A methionine on one of the target's helices lay in the middle of the site, with several hydrophobic side chains of the starting binder gathered around it. The target was a HIT domain-containing protein from Rhodobacterales, and the design was a 66-residue minibinder.

Target sequence: MEEPSQDRAHIYLVVSRNYLITCDICDTISDFDPVAEISVQEGHEHALVTIMPLRRIAVAFVEAGSEQVTKLKIDQAVQGRGGRLVLMGNAAEDELDGHSPRLRWPVLARPVSTRMILKQLALPQHSIRSKRCFAGLR

Starting binder: SPPPIEFKKIELKKDKDGRKYLRLFFNNGDIVDVYNLEEFKEALKELGREDEYEFMKDLVEIILFN

Computed backbone of the complex, before any changes:
């Protein structure tokens, strides 16, 4: 029997070409959630392909700026699966530093620490209206 | 009765003519290649998940036609 849809999500996504930060995030996730399933992708199109069949996402750490995540609908794809989106990389950091009104997601700004990653992982998972769109909207 | 068919994974592929398609892997071992939204919608119908099409179609368009 599959787990009830109300259980916590255990699928995580990391999208980055930065090997060291990816390893730090993956290690931190594994320590935080021993049953985590972690998907690591370097490209945003492959990340979308990975997301498509998923029902639930816990957290997605994505190297992108706000314009790119909205253009590619990564924000909608993650939120629709109950996931939290966390941005990183130069574009996201520039938006954070510039107080961009388009920046609607937290940013892991370098230097990234384990505590910063844990803070994002420990936040409550979103209550999602659209997870019911995939399974329960009548 | 058998368990519901679920996605195992999806891959983005190109054929010999350079056309992009999605390869859908199902948990029963079936593999379906889809080149467009209509074929993708039919695959969702097979899963009993046609109601999810509206949320997925934008992603399929971005992936296949970008």
């Amino acid at each position: 029997m599959e787990e009830p849809s109300q259980d916590r999500a255990h699928i995580y996504l990391v999208v980055s070409r930065n090997y060291l930060i990816t390893c730090d995030i993956c290690d931190t996730i594994s320590d935080f959630d021993p049953v985590a399933e972690i998907s690591v992708q370097e490209g945003h199109e492959h990340a979308l392909v990975t997301i498509m069949p998923l029902r639930r996402i816990a957290v997605a750490f994505v190297e992108a700026g706000s314009e790119q995540v909205t253009k590619l609908k990564i924000d909608q794809a993650v939120q629709g699966r109950g996931g939290r989106l966390v941005l990183m990389g130069n574009a996201a950091e520039d938006e954070l530093d510039g107080h961009s009104p388009r920046l609607r997601w937290p940013v892991l700004a370098r230097p990234v620490s384990t505590r910063m990653i844990l803070k994002q992982l420990a936040l409550p998972q979103h209550s999602i209206r659209s997870k019911r769109c995939f399974a329960g909207l009548r | 009765s058998p368990p519901p068919i679920e996605f195992k994974k999806i891959e983005l592929k190109k054929d010999k003519d350079g056309r992009k398609y999605l390869r859908l892997f199902f948990n029963n071992g079936d593999i379906v290649d889809v080149y467009n939204l209509e074929e993708f919608k039919e695959a969702l119908k097979e899963l009993g998940r046609e109601d999810e099409y509206e949320f997925m179609k934008d992603l399929v368009e971005i992936i296949l036609f970008n």

All structures and binding outcomes here were predicted by computer, and none was measured. Each trial was made on the parent, meaning the best design up to that point.

At the start, binder I10 on the first strand, F40 on the first helix, and M56, L59 and V60 on the second helix all met that methionine, target M52.

## Trial 1: F40Q

When the binder took F40Q, its complex with the target was predicted to form far less readily. Binder F40 had rested against target M52, whereas the glutamine variant could not be placed reliably on the target. A polar amide was probably a poor replacement for a ring in this hydrophobic cluster. The parent was kept.

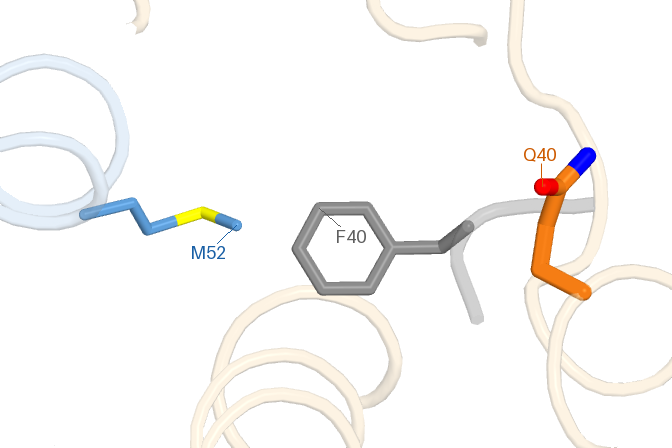
F40Q laid onto the parent's pose, with the old side chain in gray, the new one in orange and target M52 in blue. Each close-up shows one of several predicted models, with close polar atoms joined by dashes; some don't hold up in repeat predictions, and the text doesn't count them.

## Trial 2: E6T/F55Y

On this prediction, E6T/F55Y made binding about the same. Binder E6, in a loop, gave up its salt bridge to target R55. On the second helix, binder F55 had touched target C133 and F134, while tyrosine lay against target R81 and R132. Either the salt bridge mattered little or the substitutions offset each other. Neither was carried forward.

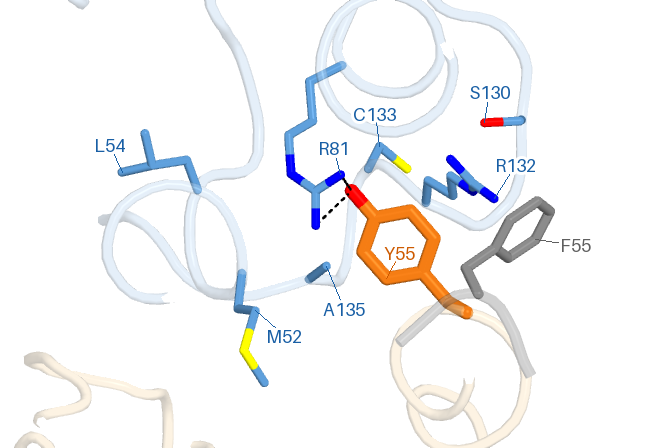
F55Y with target M52, L54, R81, S130, R132, C133 and A135.

## Trial 3: L59F

L59F was annotated as probably a far better binder. Leucine, midway along the second helix, had reached target M52 and A77. Phenylalanine kept those contacts and added target L48 and K73. Nearby, binder F55 gained target G80, and binder I62 gained target L48. The broad ring probably filled the space between the target's helices more completely, with the hydrocarbon stem of the lysine serving as one wall. This variant became the parent.

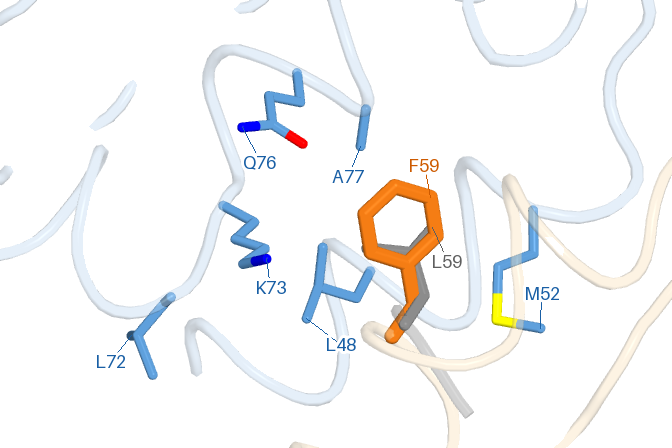
L59F among target L48, M52, L72, K73, Q76 and A77.

## Trial 4: S1N

Modelling S1N suggested essentially unchanged binding to the target. Neither serine nor asparagine made a lasting contact from the binder's N-terminal loop. Binder E52 picked up a contact with target L137, to no evident benefit, and the parent stayed.

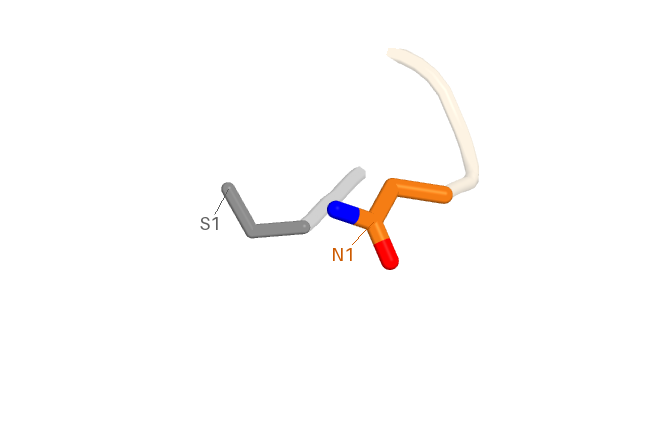
S1N with the parent laid onto the new pose and no target residue near enough to draw.

## Trial 5: D51R/F55Y

Predicted binding with D51R/F55Y worsened. Binder position 51, early in the second helix, held no steady contact with either charge. Binder F55 had met target G80, R81 and F134, while tyrosine met target R132 and F134. Binder E6, F40 and I62 also lost their respective contacts with target R55, M52 and L48. The harm could not be assigned to one substitution, and both were dropped.

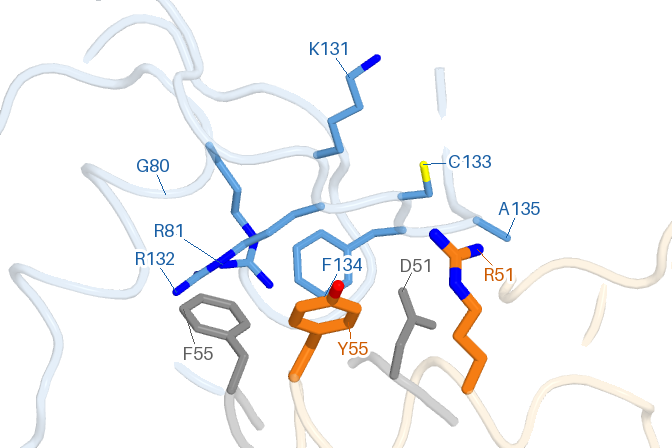
D51R/F55Y with target G80, R81 and K131 through A135.

## Trial 6: F40Y/D58V

As for F40Y/D58V, the binder ended up with far worse predicted binding. Tyrosine at binder position 40 no longer engaged target M52. Valine at position 58, on the second helix, still touched target K73 but could not keep the aspartate's salt bridge. The binder shifted, its F55 leaving target R81 and its I62 leaving target L48. A hydroxyl in the hydrophobic cluster, the missing charge pair, or both may have been responsible. The parent was retained.

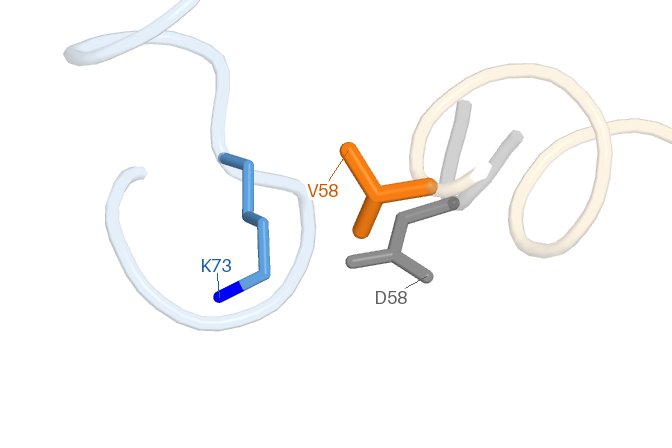
D58V beside target K73.

## Trial 7: I31V/R49L

When the binder took I31V/R49L, the complex was predicted to form more readily. Binder position 31, on the third strand, had no lasting target contact before or after. Binder R49, on the second helix, had sat close to the likewise positive target R81. Leucine removed that charge without making a contact of its own, and binder K20 gained a salt bridge to target E45. Relief of repulsion was a plausible cause, though neither substitution was tested alone. Both joined L59F in the new parent.

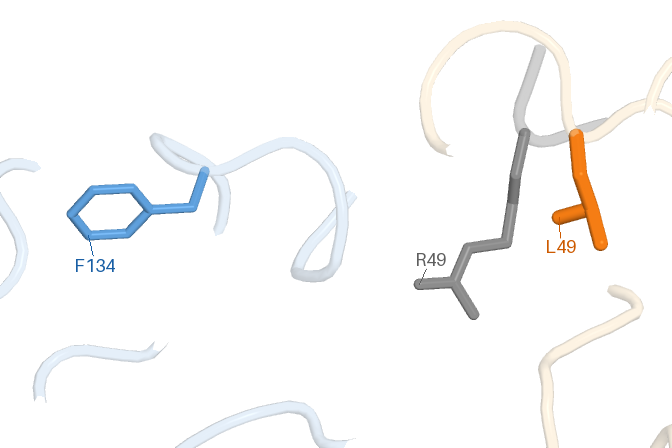
R49L with target F134.

## Trial 8: E52K/F55E

On this prediction, E52K/F55E made binding weaker. Binder E52, on the second helix, had formed a salt bridge with target R81, which lysine could not do. Glutamate at binder position 55 took over that pairing, but the ring's packing against target A77, G80 and R81 was gone. The relocated bridge apparently did not make up for the combined changes, so the parent stood.

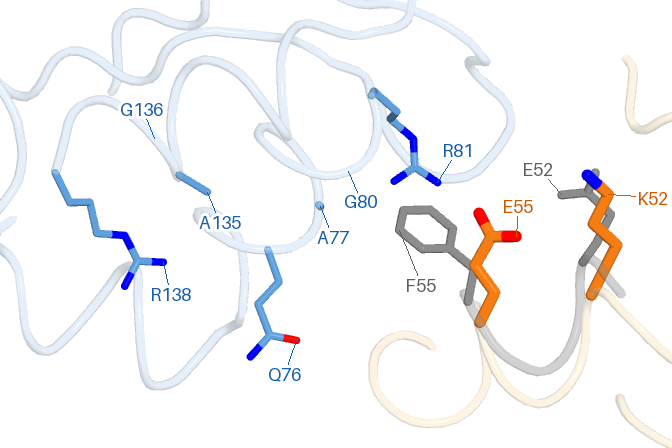
E52K/F55E with target Q76, A77, G80, R81, A135, G136 and R138.

## Trial 9: D51F

D51F was noted as probably a far worse binder. Binder D51 had no stable partner on the target, yet the variant had no dependable binding pose, so direct contacts did not explain the loss. An acidic residue near the start of a helix can stabilize it, which may have been the aspartate's role. The substitution was discarded.

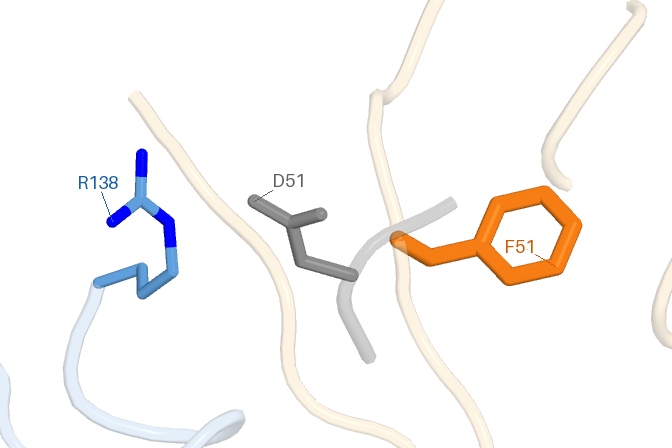
D51F laid onto the parent's pose, with target R138.

## Trial 10: F65D

Modelling F65D suggested poorer binding to the target. Neither side chain engaged the target from this end of the second helix. Elsewhere, binder E52, F55 and I62 lost target R81, G80 and L48 respectively, while binder L12 gained target V49 and binder F55 gained target L137. The effect seemed indirect, perhaps because a negative charge is unfavorable at a helix's C-terminal end. The parent kept F65.

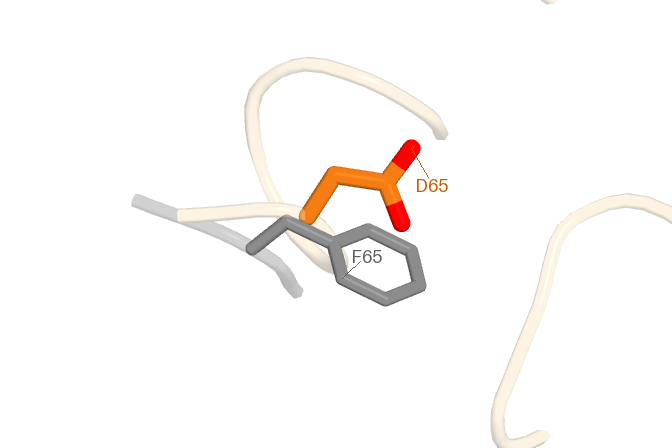
F65D, with no target residue close enough to be shown.

## Trial 11: F25V

Predicted binding with F25V held roughly level. Binder position 25, on the second strand, made no persistent target contact with either residue. Valine is hydrophobic and suits strands, which may explain the tolerance, but it was not adopted.

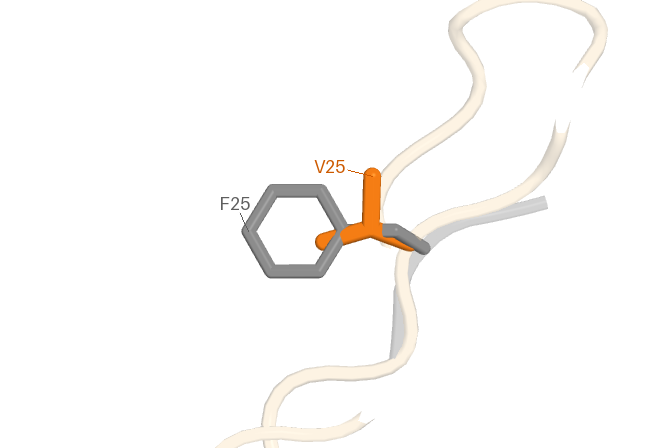
F25V, with no target residue within drawing distance.

## Trial 12: D51G

As for D51G, the binder ended up binding far worse in the prediction. Like aspartate, glycine had no steady target contact. Binder F55 gained target R132, but binder E52 lost its bridge to target R81 and binder I62 came away from target L48. Together with D51F, this suggested that the aspartate helped set the second helix in place, a role that neither a bulky nor a flexible residue filled. The parent was unchanged.

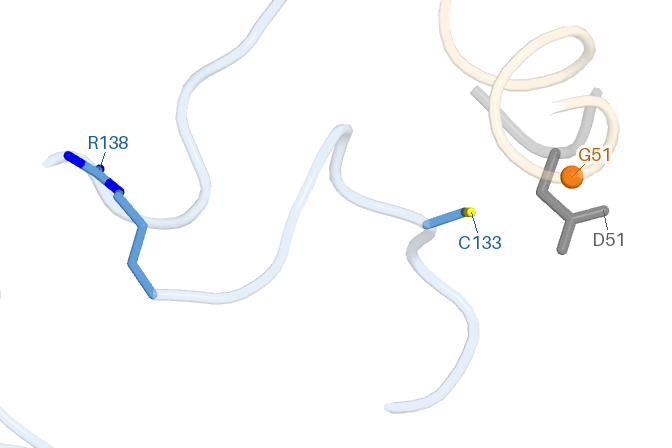
D51G with target C133 and R138.

## Trial 13: F59I

When the binder took F59I, the complex was predicted to form less readily. Isoleucine kept target L48, M52 and A77 but exchanged target K73 for I51, and the binder moved. Binder L22, M56 and V60 gained target V49, P53 and M52 respectively. However, the salt bridges from binder E52 and D58 broke, and binder F55 left target G80. The shorter, branched side chain probably could not span the site as the ring had. F59 stayed.

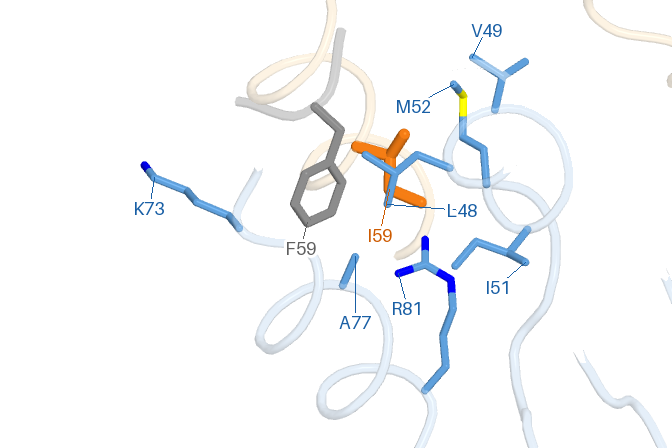
F59I among target L48, V49, I51, M52, K73, A77 and R81.

## Trial 14: F55N/F59I

On this prediction, F55N/F59I made binding weaker. Asparagine at binder position 55 traded packing along target A77, G80 and R81 for a backbone hydrogen bond with R81, and isoleucine again missed target K73. Binder L22 and I63 gained target V49 and E45, while binder E52 and I62 lost target R81 and L48. Since F59I had been harmful alone, the asparagine's share remained unclear. Neither was kept.

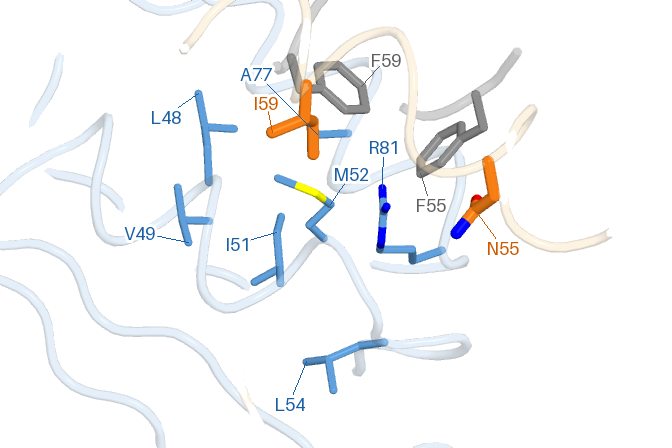
F55N/F59I with target L48, V49, I51, M52, L54, A77 and R81.

## Trial 15: F59M

F59M was marked as probably a far worse binder. Methionine reached target L48 and M52 but let go of K73 and A77 on the other helix. Binder E52, F55 and I62 also lost target R81, G80 and L48. Hydrophobicity alone seemed insufficient here without the ring's breadth and rigidity. The parent remained.

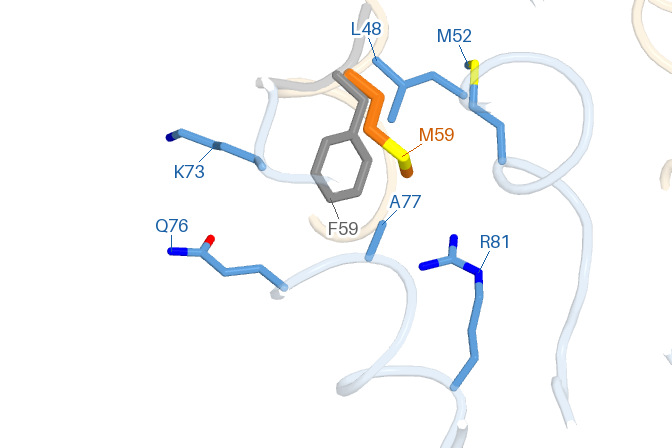
F59M among target L48, M52, K73, Q76, A77 and R81.

## Trial 16: L22N/F55L

Modelling L22N/F55L suggested far poorer binding to the target. Binder L22, on the second strand, had only grazed target V49, while binder F55 had covered target A77, G80 and R81. No trustworthy arrangement of the complex emerged. Asparagine may have disturbed the binder's fold, or leucine may have covered too little surface, but the trial could not separate these. Both were dropped.

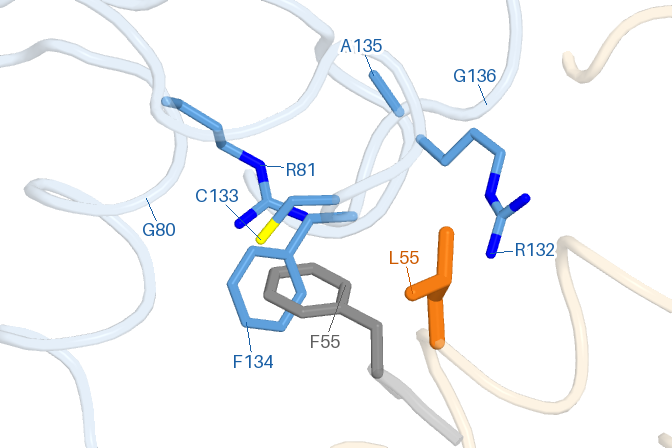
F55L with target G80, R81 and R132 through G136.

## Trial 17: D51G/F59Y

Predicted binding with D51G/F59Y worsened sharply. Binder D51 had made no steady contact, and binder F59 had linked target L48, M52, K73 and A77. The variant's placement was too uncertain for new contacts to be read. Burying a hydroxyl could be costly, but D51G alone had already caused a large loss, so little could be concluded about tyrosine. The parent was kept.

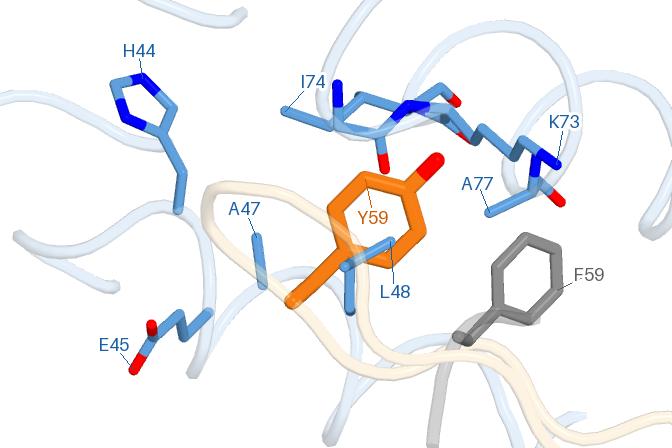
F59Y laid onto the parent's pose, with target residues including E45, L48, L72, K73 and A77.

## Trial 18: F59P

As for F59P, the binder ended up with worse predicted binding. Proline touched only target M52, which binder L22 and V60 now met as well. Binder L12, E52 and I62 lost target H46, R81 and L48. Proline was probably too small and may have strained the helix, although the contacts did not explain why it cost less than methionine. It was not carried forward.

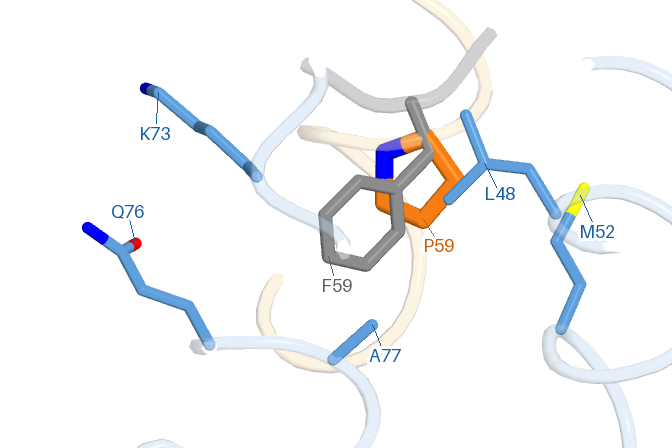
F59P among target L48, M52, K73, Q76 and A77.

## The best design

The best design was I31V/R49L/L59F, from trial 7, which was predicted to bind far better than the start and had a confidently modelled interface.

Final binder: SPPPIEFKKIELKKDKDGRKYLRLFFNNGDVVDVYNLEEFKEALKELGLEDEYEFMKDFVEIILFN

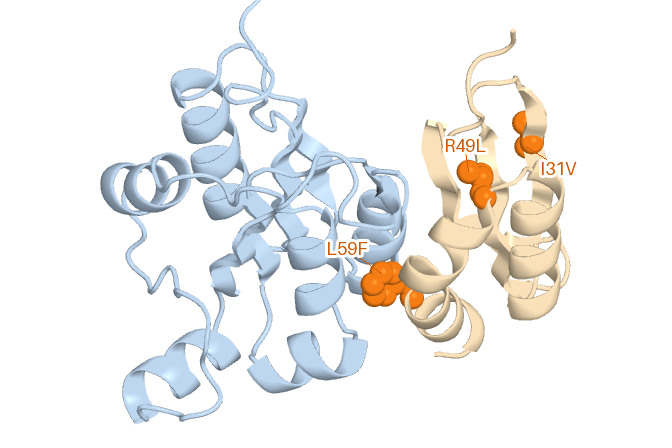
The whole final complex, with the target in pale blue, the binder in pale orange and side chains that differ from the start as orange spheres.

The predictions favored a hydrophobic face over target L48, V49, M52 and P53, supplied by binder F7, I10, F40, M56, F59, I62 and I63. The clearest preference was for phenylalanine at binder position 59, where it reached from target L48 and M52 across to K73 and A77. Phenylalanine was also favored at binder position 40. No variant that replaced binder F55 improved, though that position was never changed alone.

Around this face, the favored design paired binder K20, E52 and D58 with the opposite charges of target E45, R81 and K73, and left binder position 49 uncharged. The evidence for these charges came only from modelled contacts and combined substitutions.

The predictions argued against polar groups at binder position 40, nonaromatic residues at 59 and, more tentatively, positive charge near target R81. They also argued against replacing binder D51 or putting aspartate in place of binder F65, even though neither residue held a steady contact with the target.